Antibody recognition of a BolA family regulator

A surface rich in histidine, lysine and arginine poses a chemical problem: a binder must cover it while repaying the polar groups for the water they lose. Here the surface belonged to a BolA family transcriptional regulator from Pseudomonadota, and the binder was an antibody Fv. All structures and changes in binding came from calculation, not experiment.

Target sequence: MSARSDEIHHLLMQAFNPSALQVEDESWKHAGHTGAKESGGGHFVVHITAAKFSGKSRIACHRMVNQTLKDKFGPMIHALSIHTKAL

Starting Fv: VH: QVQLVESGPEMRKPGESLKISCKTSGYDFTWYDIAWVRQLPGKGLQWMGIIYPDDSETRYHPSVQGHVTMSTDSSLTTAYLQWSSLKASDTGIYYCARAKSLQVERQYLDSWGQGTLVTVSS VL: DIQLTQSPDSLAVSLGERATINCKSSQSLLESEYGKNNLAWYQHKSGQPPKLLFFWASIRESGVSDRFSGSGSGTDFTLTIDNLQAEDVALYYCQHSSENSINFGQGTKLEIK

The predicted pose of the binder on its target:
Amino acid sequence: MSARSDEIHHLLMQAFNPSALQVEDESWKHAGHTGAKESGGGHFVVHITAAKFSGKSRIACHRMVNQTLKDKFGPMIHALSIHTKAL
Amino acid sequence: QVQLVESGPEMRKPGESLKISCKTSGYDFTWYDIAWVRQLPGKGLQWMGIIYPDDSETRYHPSVQGHVTMSTDSSLTTAYLQWSSLKASDTGIYYCARAKSLQVERQYLDSWGQGTLVTVSS
Amino acid sequence: DIQLTQSPDSLAVSLGERATINCKSSQSLLESEYGKNNLAWYQHKSGQPPKLLFFWASIRESGVSDRFSGSGSGTDFTLTIDNLQAEDVALYYCQHSSENSINFGQGTKLEIK
Repeated sequence: MSARSDEIHHLLMQAFNPSALQVEDESWKHAGHTGAKESGGGHFVVHITAAKFSGKSRIACHRMVNQTLKDKFGPMIHALSIHTKAL
Repeated sequence: QVQLVESGPEMRKPGESLKISCKTSGYDFTWYDIAWVRQLPGKGLQWMGIIYPDDSETRYHPSVQGHVTMSTDSSLTTAYLQWSSLKASDTGIYYCARAKSLQVERQYLDSWGQGTLVTVSS
Repeated sequence: DIQLTQSPDSLAVSLGERATINCKSSQSLLESEYGKNNLAWYQHKSGQPPKLLFFWASIRESGVSDRFSGSGSGTDFTLTIDNLQAEDVALYYCQHSSENSINFGQGTKLEIK
């Protein structure tokens, strides 16, 4: 786990108190000659299960995750894949 | 390692039923949507619909709404596409694919089955 | 909703040369919150399943050759294949995803001249 993925993990733990949370740093998968260099951010995949997602559409759940991480897009996060489950 | 293996080629007459399958492996089936994409003779790729195995939430392209049914069996890690009454115009190749969700639920298809040829003729 | 139009419908390019395939959307694909364009590219070789090349217009998928590049913003996008090889003969598709649908361009057939 990278320091960036640890910080994302921490933020999501605080916001959602999830029953399951995985944050994968997949920057190596998408590295090209110019990709990550251009943005300076990494590529992450989040799998999160939380009670706060109950009764919400998946779009709403993704927006909750995005809102929690809003200030990290650009400097830390170049691309984020989000997968949510309700409890 | 992610694999989607579709059922074999099918020959049918108009009006017959058909159920084809997409067996997945190498990942947790319930985390990812499964999309169905077809290619009709002389045409490009056409998205037919998408299903989320966790809750069976399903969306169909209007051109196939009411004509096909998508389903999953999580214990078998398998997705299905089904017709109750085939038409000759259903002849084509049918792909299943795993969808990965970007921010704000933007999806792209990162792993594909090999395709199932369906031939419907009298 | 959003239509994707590829150009040309087909092209033939000599080995070792550059192939350029364009995709135009009827509306901007820019997700301004992320500074990213919601467009993917696929390669579909005869007898094989389609293969994802790029997402967010320019982010390379694992296993895609450095000879391929994706670029563009807003409504105009380009897939470029440098140093064209025989194995690049395929149909190429751009794709957009909305909340309710997945939409492909009509495809571009690439052949060796």

Numbering runs sequentially along each chain, not by an antibody convention. Binder residues are labelled VH or VL, and all others are the target's. Each variant was made from the current lead, initially the starting Fv, and compared with it.

1. VH Y52E, P53A and K100G together were predicted to impair binding. VH Y52 had rested against R58 and hydrogen-bonded to the T84 backbone, while VH K100, in CDR-H3, had formed a salt bridge with E26. VH P53 had no steady contact. The variant could not be placed reliably, but losing both the ring and the salt bridge was a plausible cost.

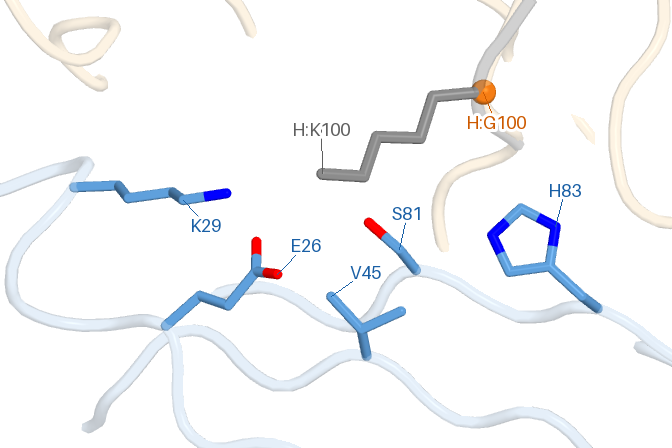
VH K100G near target E26, K29 and S81, with the old side chain gray, the new one orange and target residues blue. Here and below, any dashes link polar atoms that lie close in one sampled model; the discussion ignores those that don't recur across predictions.

2. The variant carrying VH T30E and Q103E scored below the current lead. VH T30 had hydrogen-bonded to K85, and VH Q103 had lain against N66, F73 and L80, pairing backbones with L80. No dependable model emerged, though a carboxylate may have been costly to bury beside phenylalanine and leucine.

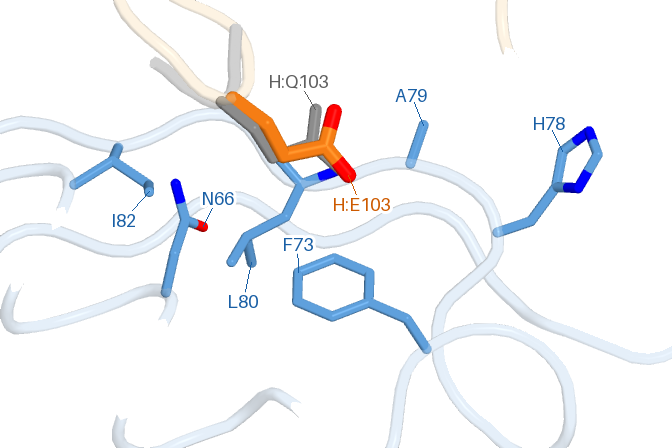
VH Q103E beside target N66, F73 and L80.

3. The calculation disfavored VH T30P with E57D. Proline removed the hydroxyl available to K85 and restricted the CDR-H1 backbone. Aspartate kept the charge that had paired VH E57 with R58, but shortened its reach. With the binding geometry uncertain, either could have been responsible.

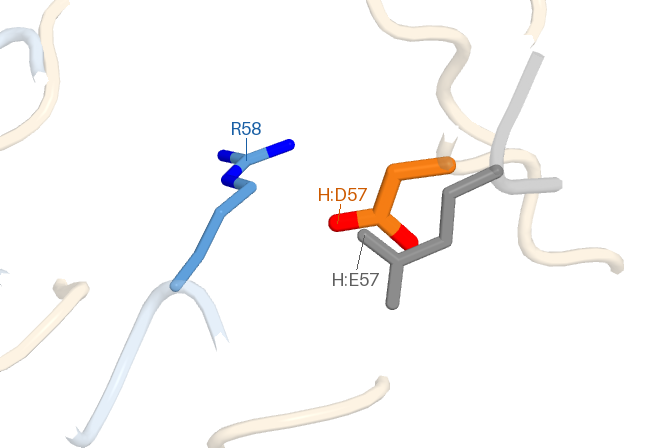
VH E57D beside target R58.

4. VH D54S combined with VL I59V was predicted to weaken binding. VH D54 had touched K85, and VL I59, in CDR-L2, had met H30, H43 and H78. Removing a charge near lysine and a carbon among histidine rings may have loosened both patches, although no reliable pose showed this.

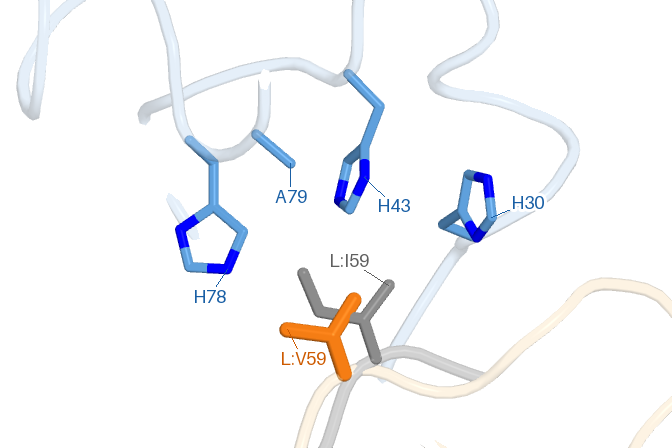
VL I59V among target H30, H43 and H78.

5. VH Y52F with VL K36R and E99R scored level with the current lead and was not adopted. VH F52 kept the contact with R58 but lacked the hydroxyl that had bonded to T84. VL R36 bonded to the H78 backbone, and VL R99 still touched I59 despite the reversed charge. The hydroxyl appeared dispensable, unless the other mutations offset its loss.

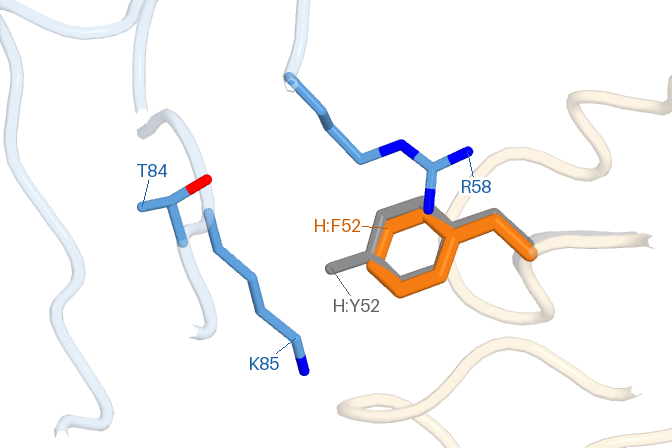
VH Y52F near target R58, T84 and K85.

6. VH W31Y with Y52F was predicted to improve binding greatly, and the pair became the current lead. In CDR-H1, VH Y31 retained tryptophan's contacts with the strand residues H47, I48, H83 and K85 and added a hydrogen bond to T49. VH F52 stayed against R58, and VL E33 gained a salt bridge with R63. A ring tipped with a hydroxyl plausibly suited this partly polar sheet, although neither mutation was tested alone.

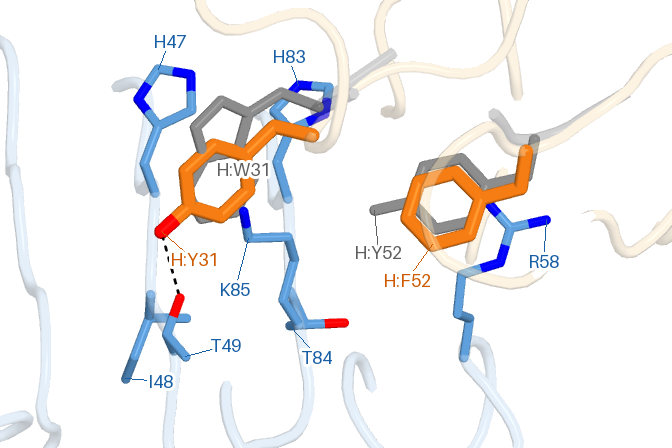
VH W31Y and Y52F with target H47, T49, R58 and H83.

7. VH T30E with Y31W scored far below the current lead. Restoring tryptophan removed the hydroxyl that had reached T49, and glutamate replaced the threonine bonded to K85. An acid near lysine might seem attractive, yet neither variant containing VH E30 settled into a credible complex.

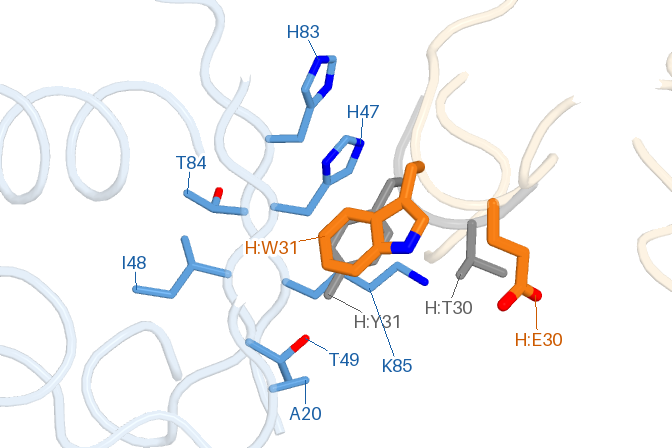
VH Y31W and T30E near target H47, T49 and K85.

8. VH Y31H, S101Q and Q103S were strongly disfavored by the calculation, which left the pose unresolved. Histidine offered the sheet a smaller ring, and serine probably could not span F73 and L80 as VH Q103 had. Glutamine added bulk where VH S101 had paired backbones with I82.

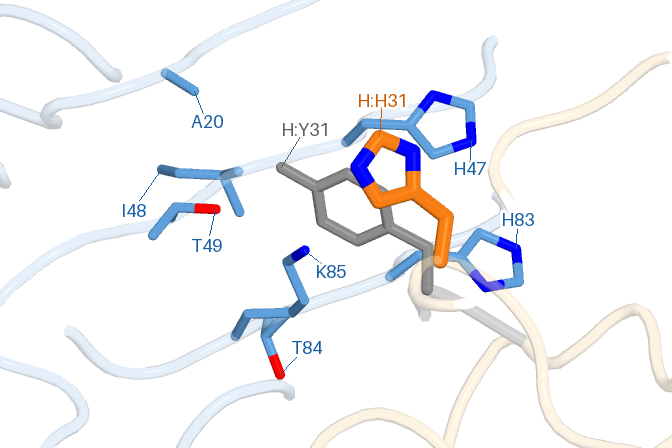
VH Y31H, laid onto the earlier design's pose, near target H47, T49 and H83.

9. VH E105W with VL S62I scored above the current lead and replaced it. VH W105 gave up glutamate's salt bridge with R58 and its hydrogen bonds to I59 and H62, but still covered all three helix residues. VL I62 reached W28 as well as K29, while VL E33 lost its bridge to R63. Burying more nonpolar surface may have outweighed the polar losses.

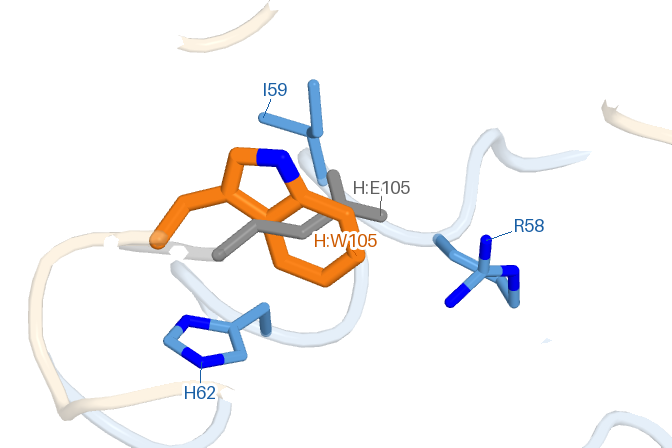
VH E105W against target R58, I59 and H62.

10. VH Y31L with VL S58T and R60N was predicted to impair binding severely. VH L31 still met H47 and K85, but lost tyrosine's packing with I48, H83 and T84 and its bond to T49. VL N60 kept a backbone bond to H30 but lost arginine's bond to H33, and VL position 58 made no lasting contact in either form. The poorer coverage suggested that leucine was no substitute for a flat ring.

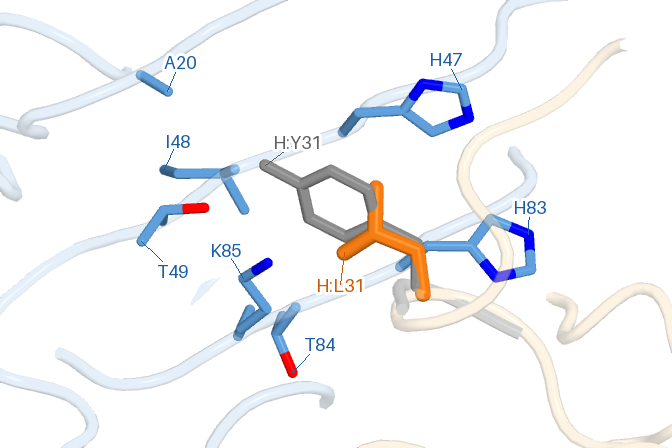
VH Y31L near target H47, I48, T49 and H83.

11. Pairing VH Y31D with VL Y34R gave a variant that scored far below the current lead. Both mutations exchanged a ring for a charge, one on the sheet and one in CDR-L1, where VL Y34 had bonded to N66 and touched F73. Lost aromatic packing was a likely cause, but no trustworthy arrangement was found.

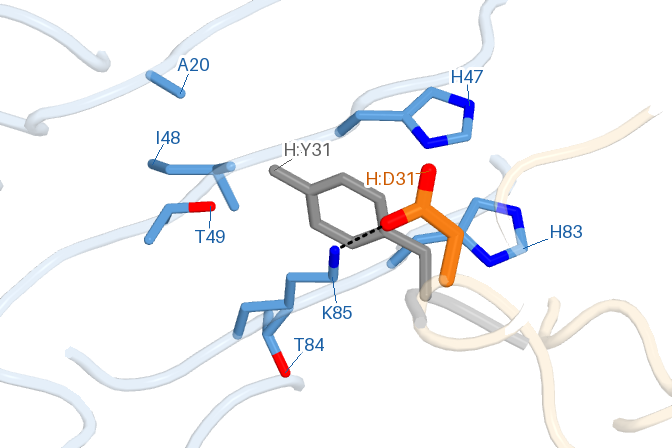
VH Y31D near target H47, T49, H83 and K85.

12. The calculation heavily disfavored VH D33W and Q103D with VL E61T, and offered no clear binding mode. Tryptophan removed the salt bridge from VH D33 to R58, and aspartate again brought charge to the position facing F73 and L80. VL E61 had only grazed K29 and H30, so the VH mutations seemed the likelier causes.

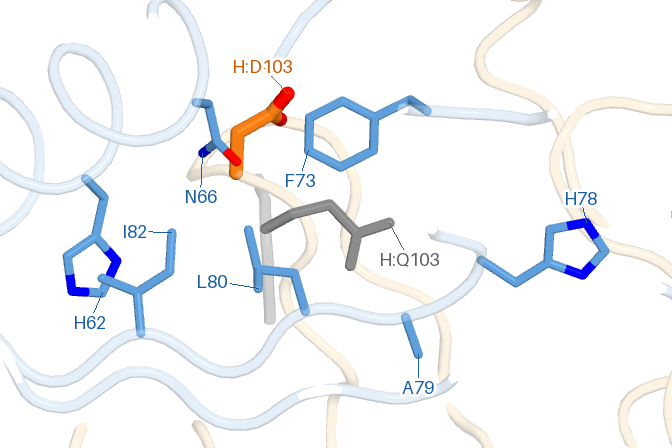
VH Q103D near target N66, F73 and L80.

13. VH Y31W with S101Q was predicted to impair binding. VH W31 covered the same sheet residues as tyrosine but made no bond to T49. VH Q101 kept the backbone pairing with I82 and gained a bond to H83, yet the variant still fell short. This fitted a role for the tyrosine hydroxyl without isolating it.

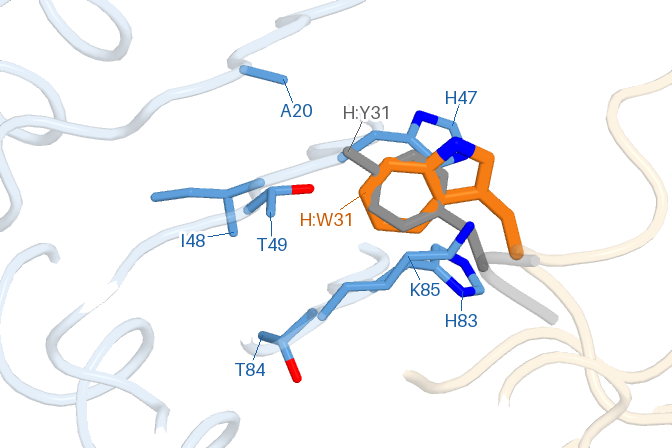
VH Y31W against target H47, I48, T49 and H83.

14. VH E57V and W105E with VL E99S scored below the current lead. VH E105 regained its salt bridge with R58, but VH V57 lost glutamate's hold on that arginine, and VL S99 lost both the contact with I59 and a bridge to R63. The restored ion pair apparently could not repay these losses and the removal of the indole.

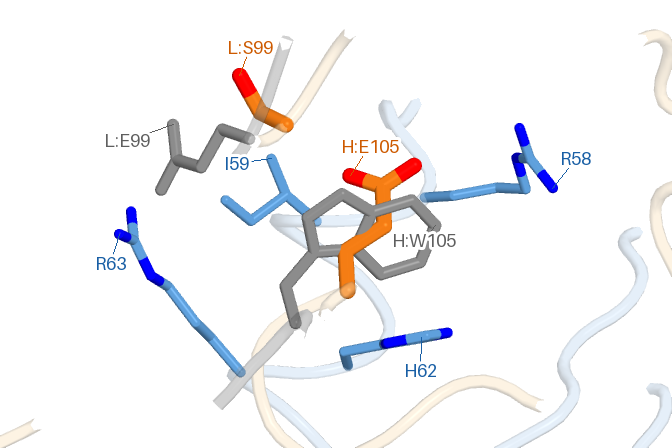
VH W105E and VL E99S near target R58, I59, H62 and R63.

15. VH F52W with VL Y34W was disfavored by the calculation. VH W52 still lay against R58, and VL W34 touched N66 and F73 but lacked tyrosine's hydrogen bond to N66. Several contacts elsewhere also shifted, suggesting that the larger rings disturbed the fit.

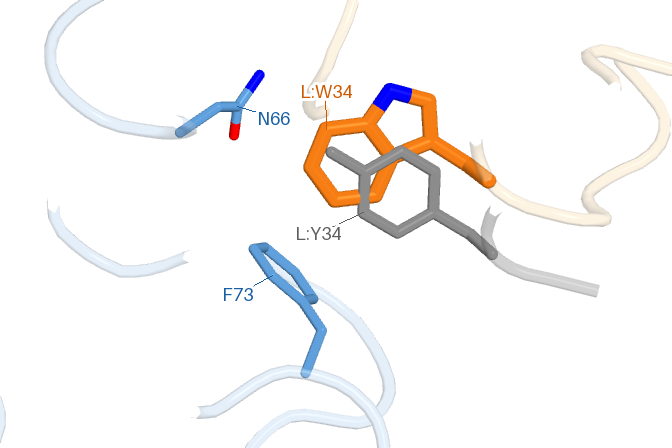
VL Y34W beside target N66 and F73.

16. VH T30G and S101T with VL E33R were predicted to improve binding, and were carried forward. VH T101 kept the backbone pairing with I82 and added packing against H62, plausibly through its extra methyl group. However, VH G30 lost the bond to K85, and VL R33 gave up a salt bridge with K70, merely brushing that region. The contacts only partly explained the outcome.

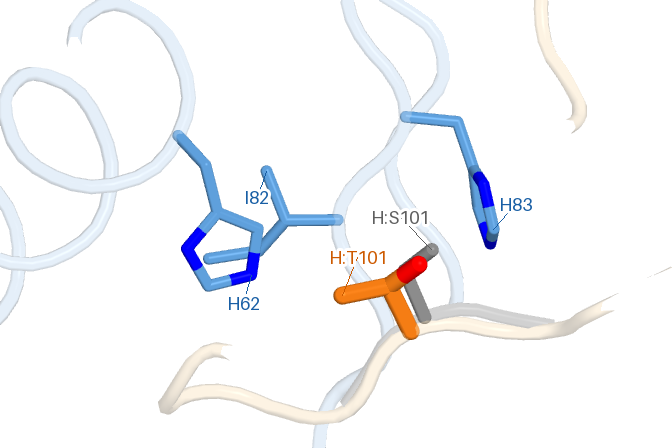
VH S101T with target H62, I82 and H83.

This last variant was the best overall and scored far above the starting Fv, with a confidently modelled interface. It carried VH T30G, W31Y, Y52F, S101T and E105W, together with VL E33R and S62I.

Final Fv: VH: QVQLVESGPEMRKPGESLKISCKTSGYDFGYYDIAWVRQLPGKGLQWMGIIFPDDSETRYHPSVQGHVTMSTDSSLTTAYLQWSSLKASDTGIYYCARAKTLQVWRQYLDSWGQGTLVTVSS VL: DIQLTQSPDSLAVSLGERATINCKSSQSLLESRYGKNNLAWYQHKSGQPPKLLFFWASIREIGVSDRFSGSGSGTDFTLTIDNLQAEDVALYYCQHSSENSINFGQGTKLEIK

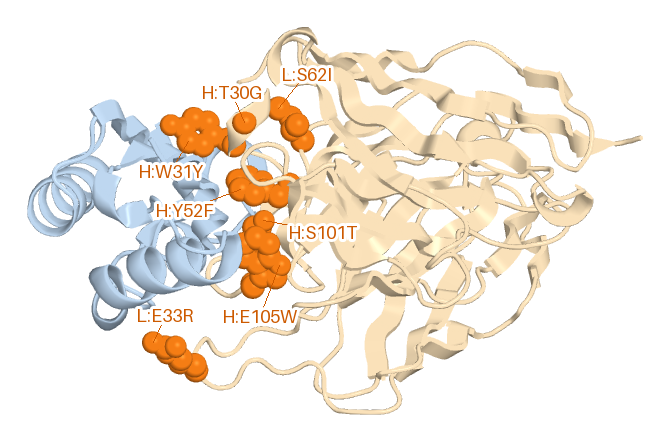
The final complex, with the target pale blue, the binder pale orange and side chains that differ from the start as orange spheres.

The predictions favored tyrosine at VH 31, covering the target's sheet around H47 and H83 and bonding to T49. Along the helix bearing R58, I59 and H62, they favored phenylalanine at VH 52, tryptophan at VH 105 and a compact threonine at VH 101. CDR-H3 paired backbones with L80 and I82, with neutral glutamine at VH 103 beside F73. The favored design also placed VL Y34 at N66 and isoleucines at VL 59 and 62 against H30 and W28, respectively. Its charges had specific partners: VH D28 with K85, VH D33 with R58, VH K100 with E26, and VL E99 with R63.

Since mutations always came in groups, these preferences remain inferences. The calculations argued against replacing VH Y31, placing acids at VH 30 or 103, enlarging both VH F52 and VL Y34, or stripping away the acids that faced R58 and R63 without adding packing in return.